# Designing a minibinder against a Comamonas DUF1488 protein

A tyrosine on an accessible strand is the landmark of this site, with a methionine two residues along and a helix nearby. The target is a DUF1488 family protein from Comamonas, possibly just one domain of it, and the binder is a 92-residue miniprotein.

Target sequence: MDQMDAGATYAMSPRRVVFEYQANNEARSAAISGDALERLTGAKDLAGAQQSLEAYRAHWQEIHGLAATKHDQGQEPVVIRVGDIPAS

Starting binder: MSEREKIYRRDRREVTEILKKYRKDPKKFEKKLEERGYEASYMPEPGNRWAMLLRKGKVSFILVMDKNGNVLRDKLLSSEEPIPSKFKVLLQ

Here is the predicted structure of the unmutated complex.
């Protein structure tokens, strides 16, 4: 059963949020780049750990779904980049 | 005092000063850290606090800070001490 990762972390250089998710009864790790997170959430200029983690927590279900999709495409490690965000 | 500990004390002081100067400007804070050669990752802690893992060269250390940027605890990691597992994912 999947859930929001309350222990997700933020890293700089490059800026990204790293999280754990569950798919197929397996715990996995993935990251979403800061640029991808901005595009996904509509935020302009997410700066620093607080804003980035808040954006992740608010959109965790979609982010975990994207990670699962990229994993199914054979990517490892899974990093969600801006090009992975569906156009809206 | 070992050379490694001297470097840690210097780097800890530098990061603490940068934190105080730029605590309300995360972009400038991170830019300054990058300019000084640091890698940093952040884990939230209970009580509206942050644990920040800093690395520069062969020195890794953790700062625990409150919401105002005051350093509450600090720890030099030995070269043989395992990095906390949550931070290991960030180093890949």
């Amino acid at each position: 059963m999947d859930q929001m990762d309350a222990g997700a972390t933020y890293a700089m250089s490059p800026r990204r949020v790293v999280f754990e998710y569950q798919a197929n009864n397996e715990a996995r790790s993935a990251a979403i780049s800061g640029d991808a997170l901005e595009r996904l959430t509509g935020a302009k200029d997410l700066a620093g750990a607080q804003q980035s983690l808040e954006a992740y927590r608010a959109h965790w279900q979609e982010i975990h779904g994207l990670a699962a999709t990229k994993h199914d495409q054979g990517q490892e490690p899974v990093v969600i980049r801006v090009g992975d965000i569906p156009a809206s | 005092m070992s050379e490694r500990e001297k470097i840690y004390r210097r780097d800890r002081r530098e990061v603490t000063e940068i934190l105080k100067k730029y605590r309300k400007d995360p972009k400038k804070f991170e830019k300054k850290l990058e300019e000084r050669g640091y890698e940093a990752s952040y884990m939230p802690e209970p009580g509206n606090r942050w644990a920040m893992l800093l690395r520069k060269g062969k020195v890794s250390f953790i700062l625990v800070m409150d919401k105002n940027g005051n350093v509450l605890r600090d720890k030099l990691l030995s070269s043989e001490e395992p990095i906390p597992s949550k931070f290991k994912v960030l180093l890949q």

All structures and mutation effects here come from computation, not measurement.

The binder's first strand pairs with the target's backbone, Tyr42 with target Tyr10 and Ala40 with target Met12. From the binder's second helix, Glu30 hydrogen-bonds to Tyr10 and Lys27 forms a salt bridge with target Asp45. Each mutant is compared with the reference, the best design so far.

## E34Y + A40Y

E34Y + A40Y is predicted to impair recognition severely, and the model cannot place the binder with confidence. In the reference, both binder residues lie against target Met12, and Glu34 hydrogen-bonds to target Ser13. Two tyrosines may crowd this corner, though neither can be blamed individually.

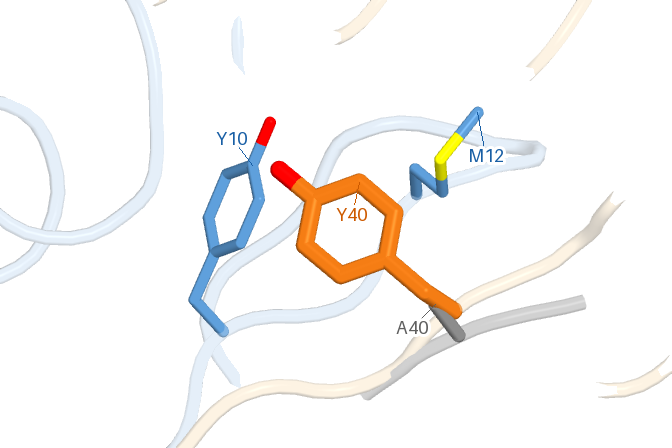
A40Y near target Tyr10 and Met12, with the old side chain gray, the new one orange and target residues blue. Here and below, any dashes link polar atoms that lie close in one sampled model; a bond that most other predictions lack is treated as absent in the text.

## E30Q + P44K

The computed effect of E30Q + P44K is strongly unfavorable, again with no reliable pose. Glutamine removes the charge from the binder's contact with target Tyr10, while lysine replaces a proline that grazes target Arg57 and its surroundings. Either could be responsible.

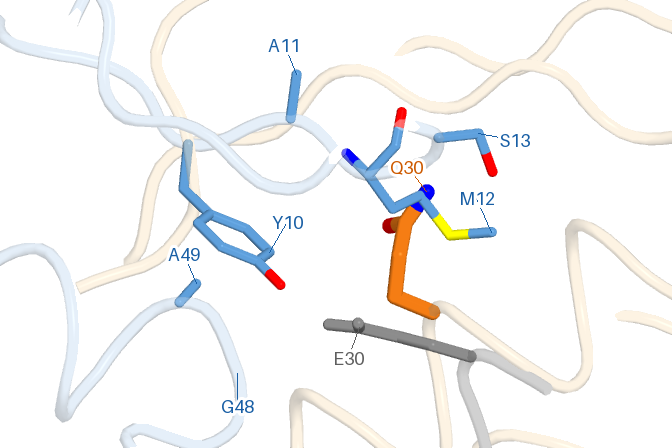
E30Q, laid onto the earlier design's pose, with target Tyr10, Met12 and Ala49.

## V89F

After V89F, the modelled complex is about equally stable. This binder loop position only brushes target Val18 with either side chain. Binder Leu90 gains contact with target Pro77, to no evident benefit, and the reference stands.

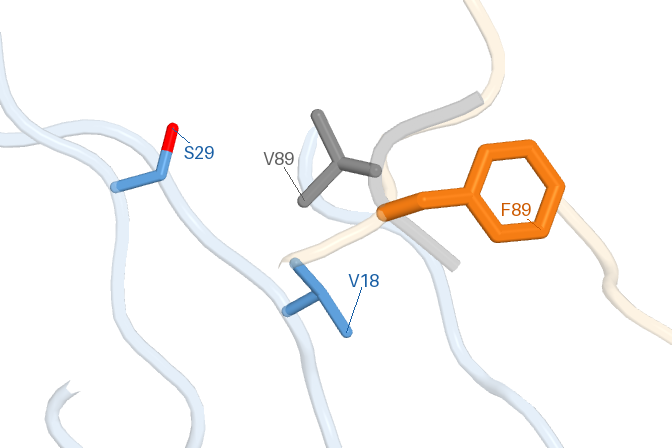
V89F near target Val18 and Ser29.

## K27L + E30Y

Predicted affinity after K27L + E30Y falls sharply, and the binder's placement becomes uncertain. Leucine cannot keep the salt bridge to target Asp45, and tyrosine puts a bulky ring where glutamate met target Tyr10. The two effects cannot be separated.

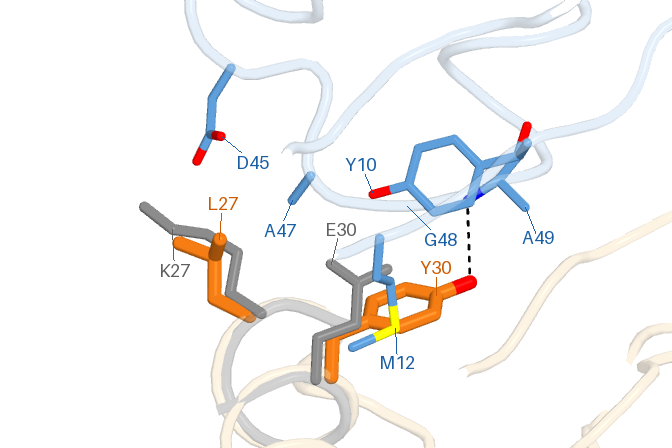
K27L + E30Y with target Tyr10, Met12, Asp45 and Ala47.

## P26F

P26F is a large predicted step back from the reference. The binder's proline rests on target Ala47, whereas phenylalanine meets target Gly48 instead. A compact, rigid residue probably fits this stretch of target loop better than a projecting ring.

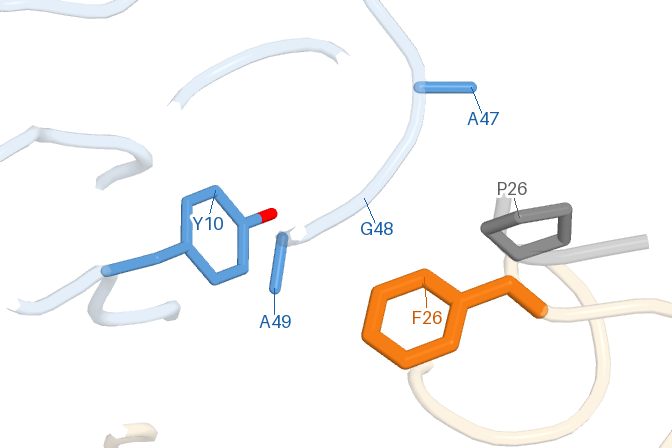
P26F beside target Ala47 and Gly48.

## M65F

Computed binding for M65F seems stronger, and it becomes the reference. Neither side chain, on the binder's third strand, makes lasting contact with the target. Binder Leu90 picks up target Pro77, but it also did so in the neutral V89F, so the contacts do not explain the gain. Better packing within the binder is one possibility.

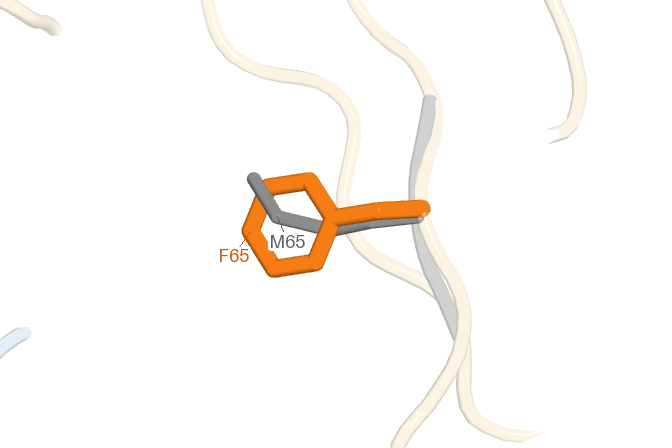
M65F, with no target residue close enough to draw.

## S41Y

According to the model, S41Y probably impairs recognition. Serine only skims the target strand, while tyrosine sits against target Ala11, and binder Met43 and Lys86 also gain contacts. However, binder Lys88 loses its salt bridge to target Asp5 and its hydrogen bonds to target Gly7 and Thr9. The ring may dislodge the binder's C-terminal loop, costing more than it adds.

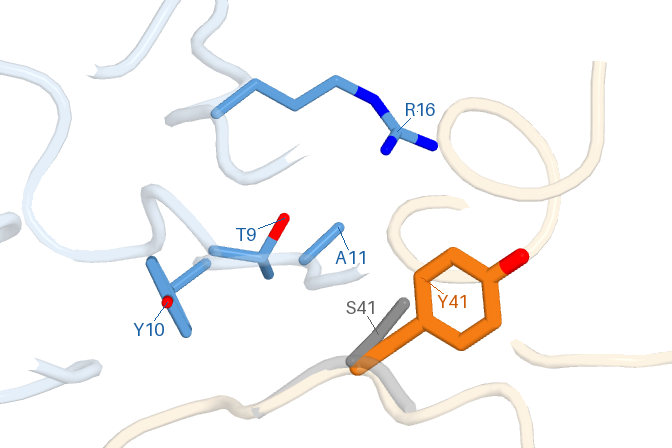
S41Y near target Thr9, Tyr10, Ala11 and Arg16.

## Y42W

The predicted effect of Y42W is favorable, and it is carried forward. Tryptophan keeps the backbone pairing with target Tyr10 and the packing against Tyr10 and Ala49, and also reaches target Met12. The larger ring plausibly covers this hydrophobic patch more fully. Binder Glu34 gives up its Met12 contact, while binder Pro26 and Met43 gain target Gly48 and Thr9, respectively.

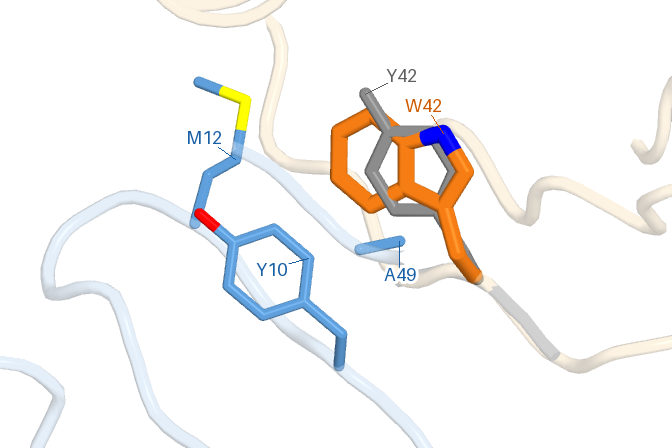
Y42W with target Tyr10, Met12 and Ala49.

## E30I + F87Y

With E30I + F87Y, the modelled complex is far less stable and has no dependable pose. Isoleucine cannot make the binder's hydrogen bond to target Tyr10. The other mutation adds a hydroxyl to a binder loop residue that scarcely meets target Thr9, and its share of the loss is unknown.

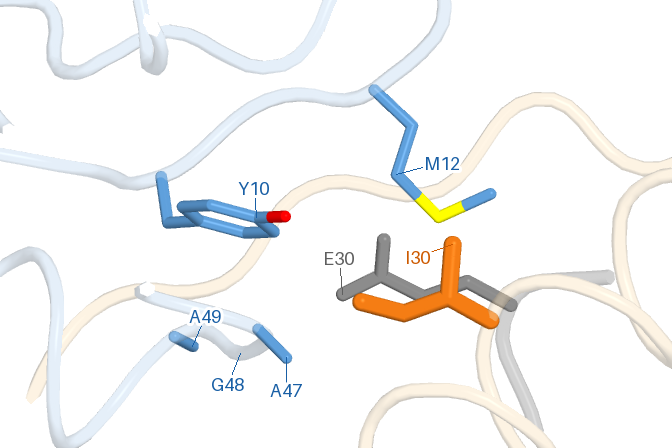
E30I near target Tyr10, Met12 and Ala49.

## E30K

Expected affinity after E30K is greatly reduced, and the model finds no convincing arrangement. This charge reversal shows that altering the binder's contact with target Tyr10 and Met12 is enough by itself to upset the prediction.

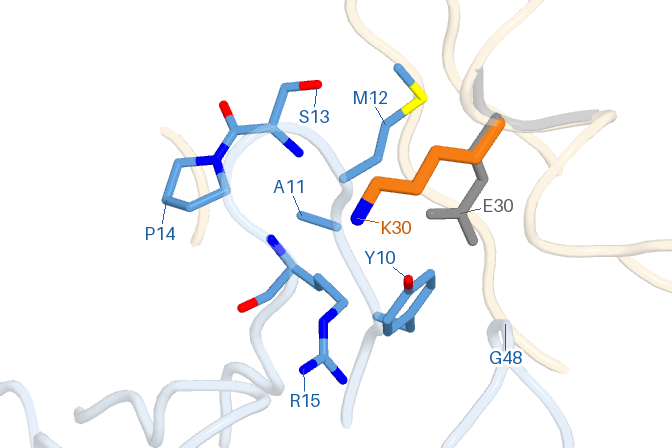
E30K, laid onto the earlier design's pose, with target Tyr10, Met12 and Arg15.

## K27R

K27R brings essentially no predicted change, so lysine stays. Arginine preserves the binder's salt bridge to target Asp45 and its contact with target Ala47. Either basic side chain appears to serve.

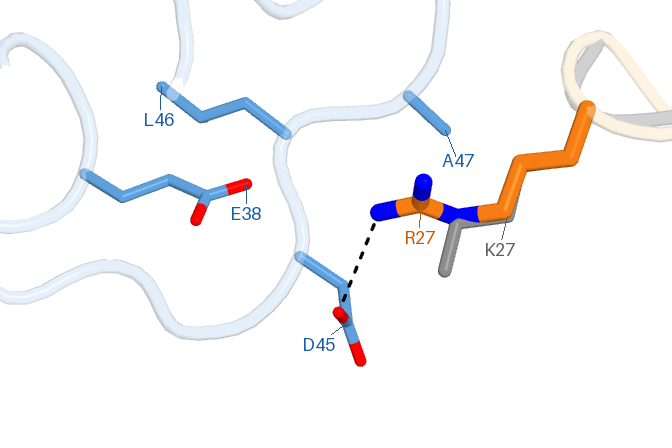
K27R beside target Asp45 and Ala47.

## K27R + E30R

Modelled binding for K27R + E30R seems weaker than for the reference. Binder Arg30 still hydrogen-bonds to target Tyr10, packs against Tyr10 and Met12, and adds a bond to the target's Ala47 backbone. But it approaches the like charge of target Arg15, and binder Arg27 loses the Asp45 salt bridge. Since K27R alone is neutral, Arg30 is the likely cause, perhaps through repulsion.

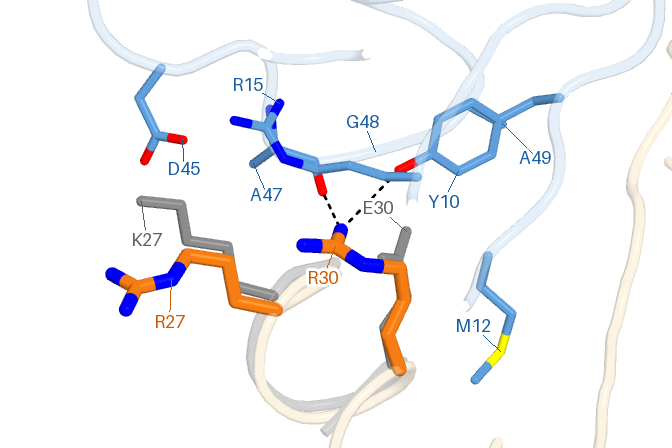
K27R + E30R with target Tyr10, Arg15, Asp45 and Ala47.

## E30I

In the model, E30I alone badly impairs recognition. Isoleucine retains the packing against target Tyr10 and Met12 but loses the hydrogen bond. Binder Pro26 and Leu90 also lose contacts, though binder Lys86 gains target Glu20. Hydrophobic contact alone appears insufficient here.

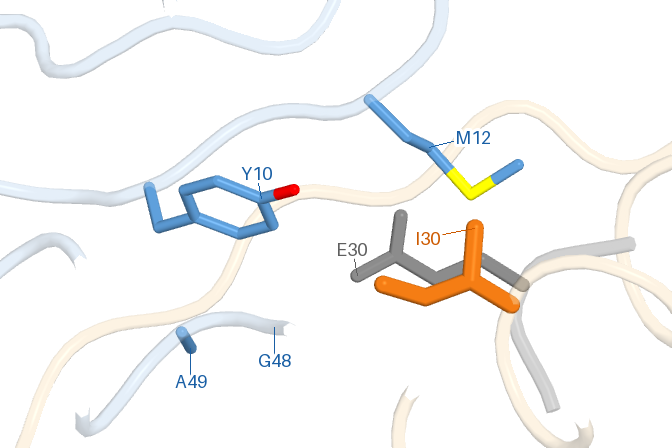
E30I with target Tyr10, Met12, Gly48 and Ala49.

## W42Y + K88A

The computed effect of W42Y + K88A is very unfavorable. Returning to tyrosine forfeits that residue's contact with target Met12, undoing an earlier gain. Alanine loses all of binder Lys88's interactions: the salt bridge to target Asp5, hydrogen bonds to Gly7 and Thr9, and packing against Val18. Both mutations probably contribute, but K88A is not tested alone.

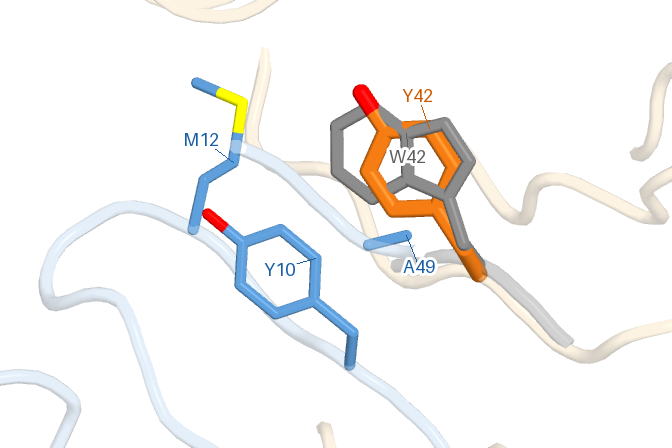
W42Y near target Tyr10, Met12 and Ala49.

## E30S

Following E30S, the predicted complex is much less stable, with no trustworthy placement of the binder. Serine is polar, but uncharged and probably too short to reproduce glutamate's contacts with target Tyr10 and Met12.

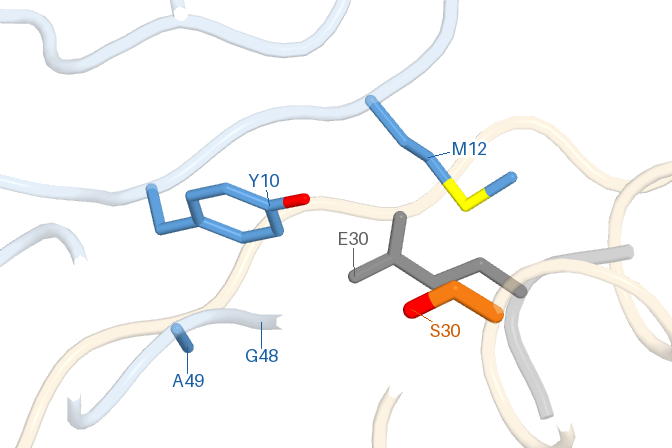
E30S near target Tyr10, Met12, Gly48 and Ala49.

## K86Q

Predicted affinity after K86Q is about unchanged, and the reference is kept. Both side chains merely graze target Gly7 and Thr9, so this binder charge seems dispensable. Binder Met43 loses its contact with target Thr9 at no apparent cost.

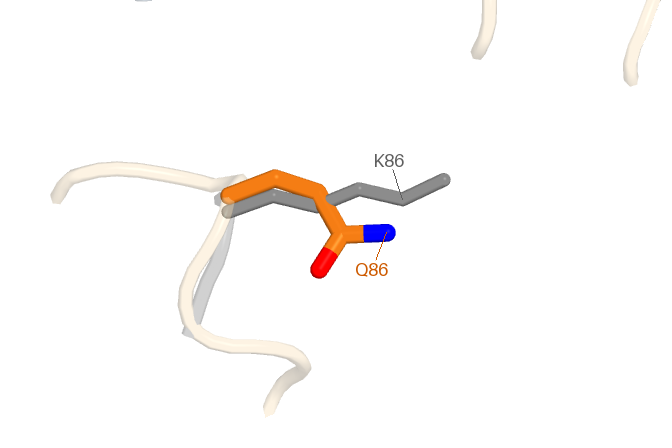
K86Q, with no target residue near enough to show.

## L33V + M43A

L33V + M43A is a predicted improvement and becomes the reference. Valine still meets target Met12, while alanine largely withdraws from target Thr9. Elsewhere in the binder, Glu34 regains target Met12, Pro44 meets target Gly7, and the Phe87 backbone hydrogen-bonds to target Thr9, although Leu90 leaves target Pro77. Smaller side chains may let the partners settle together, but neither mutation can take the credit alone.

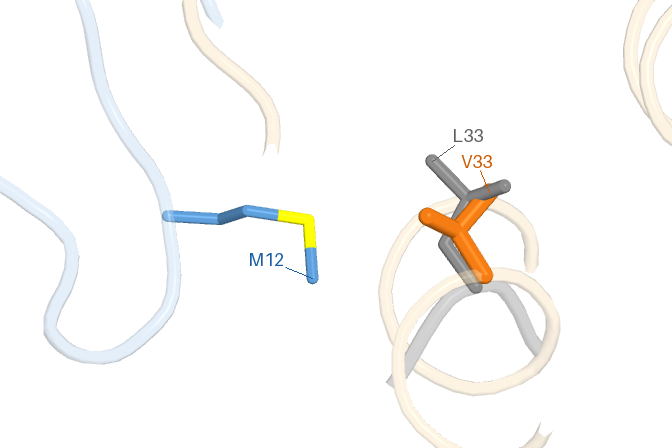
L33V beside target Met12.

## What this target wants

The best design carries L33V + Y42W + M43A + M65F. It is predicted to bind far better than the start, with a confidently modelled interface.

Final binder: MSEREKIYRRDRREVTEILKKYRKDPKKFEKKVEERGYEASWAPEPGNRWAMLLRKGKVSFILVFDKNGNVLRDKLLSSEEPIPSKFKVLLQ

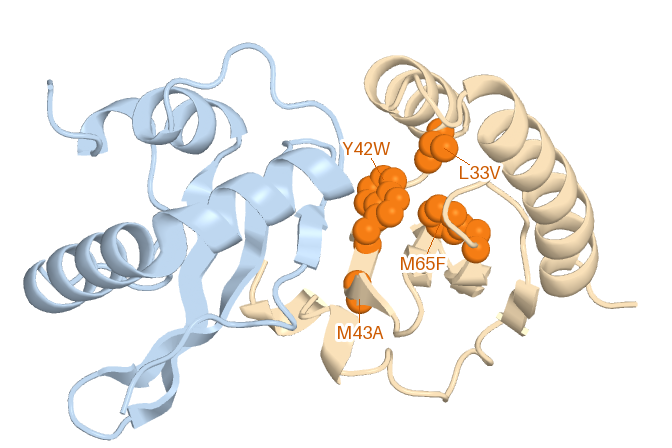
The final complex, with the target pale blue, the binder pale orange and side chains that differ from the start as orange spheres.

The predictions favor a binder strand paired with target Tyr10 and Met12 through positions 42 and 40, with tryptophan at 42 spanning Tyr10, Met12 and Ala49. They favor glutamate at binder position 30, where every replacement tried fares worse, alone or in a pair. Its reach, hydrogen bonding and negative charge probably act together.

Around this center, the models favor proline at binder position 26 and lysine or arginine at 27, facing target Asp45. Binder Lys88, which ends up bridging target Asp5 and Glu20, looks worth keeping. So does Trp50, never mutated, against the target helix at Ala49, Gln50 and Leu53. The smaller pair Val33 and Ala43 is favored, as is Phe65 away from the interface, while binder positions 86 and 89 tolerate the substitutions tried.

The predictions argue against replacing Glu30, and against phenylalanine at 26, tyrosine at 41, or tyrosines at 34 and 40 together. Extra bulk at the interface helps where it extends existing packing without disturbing the strand pairing, as at position 42.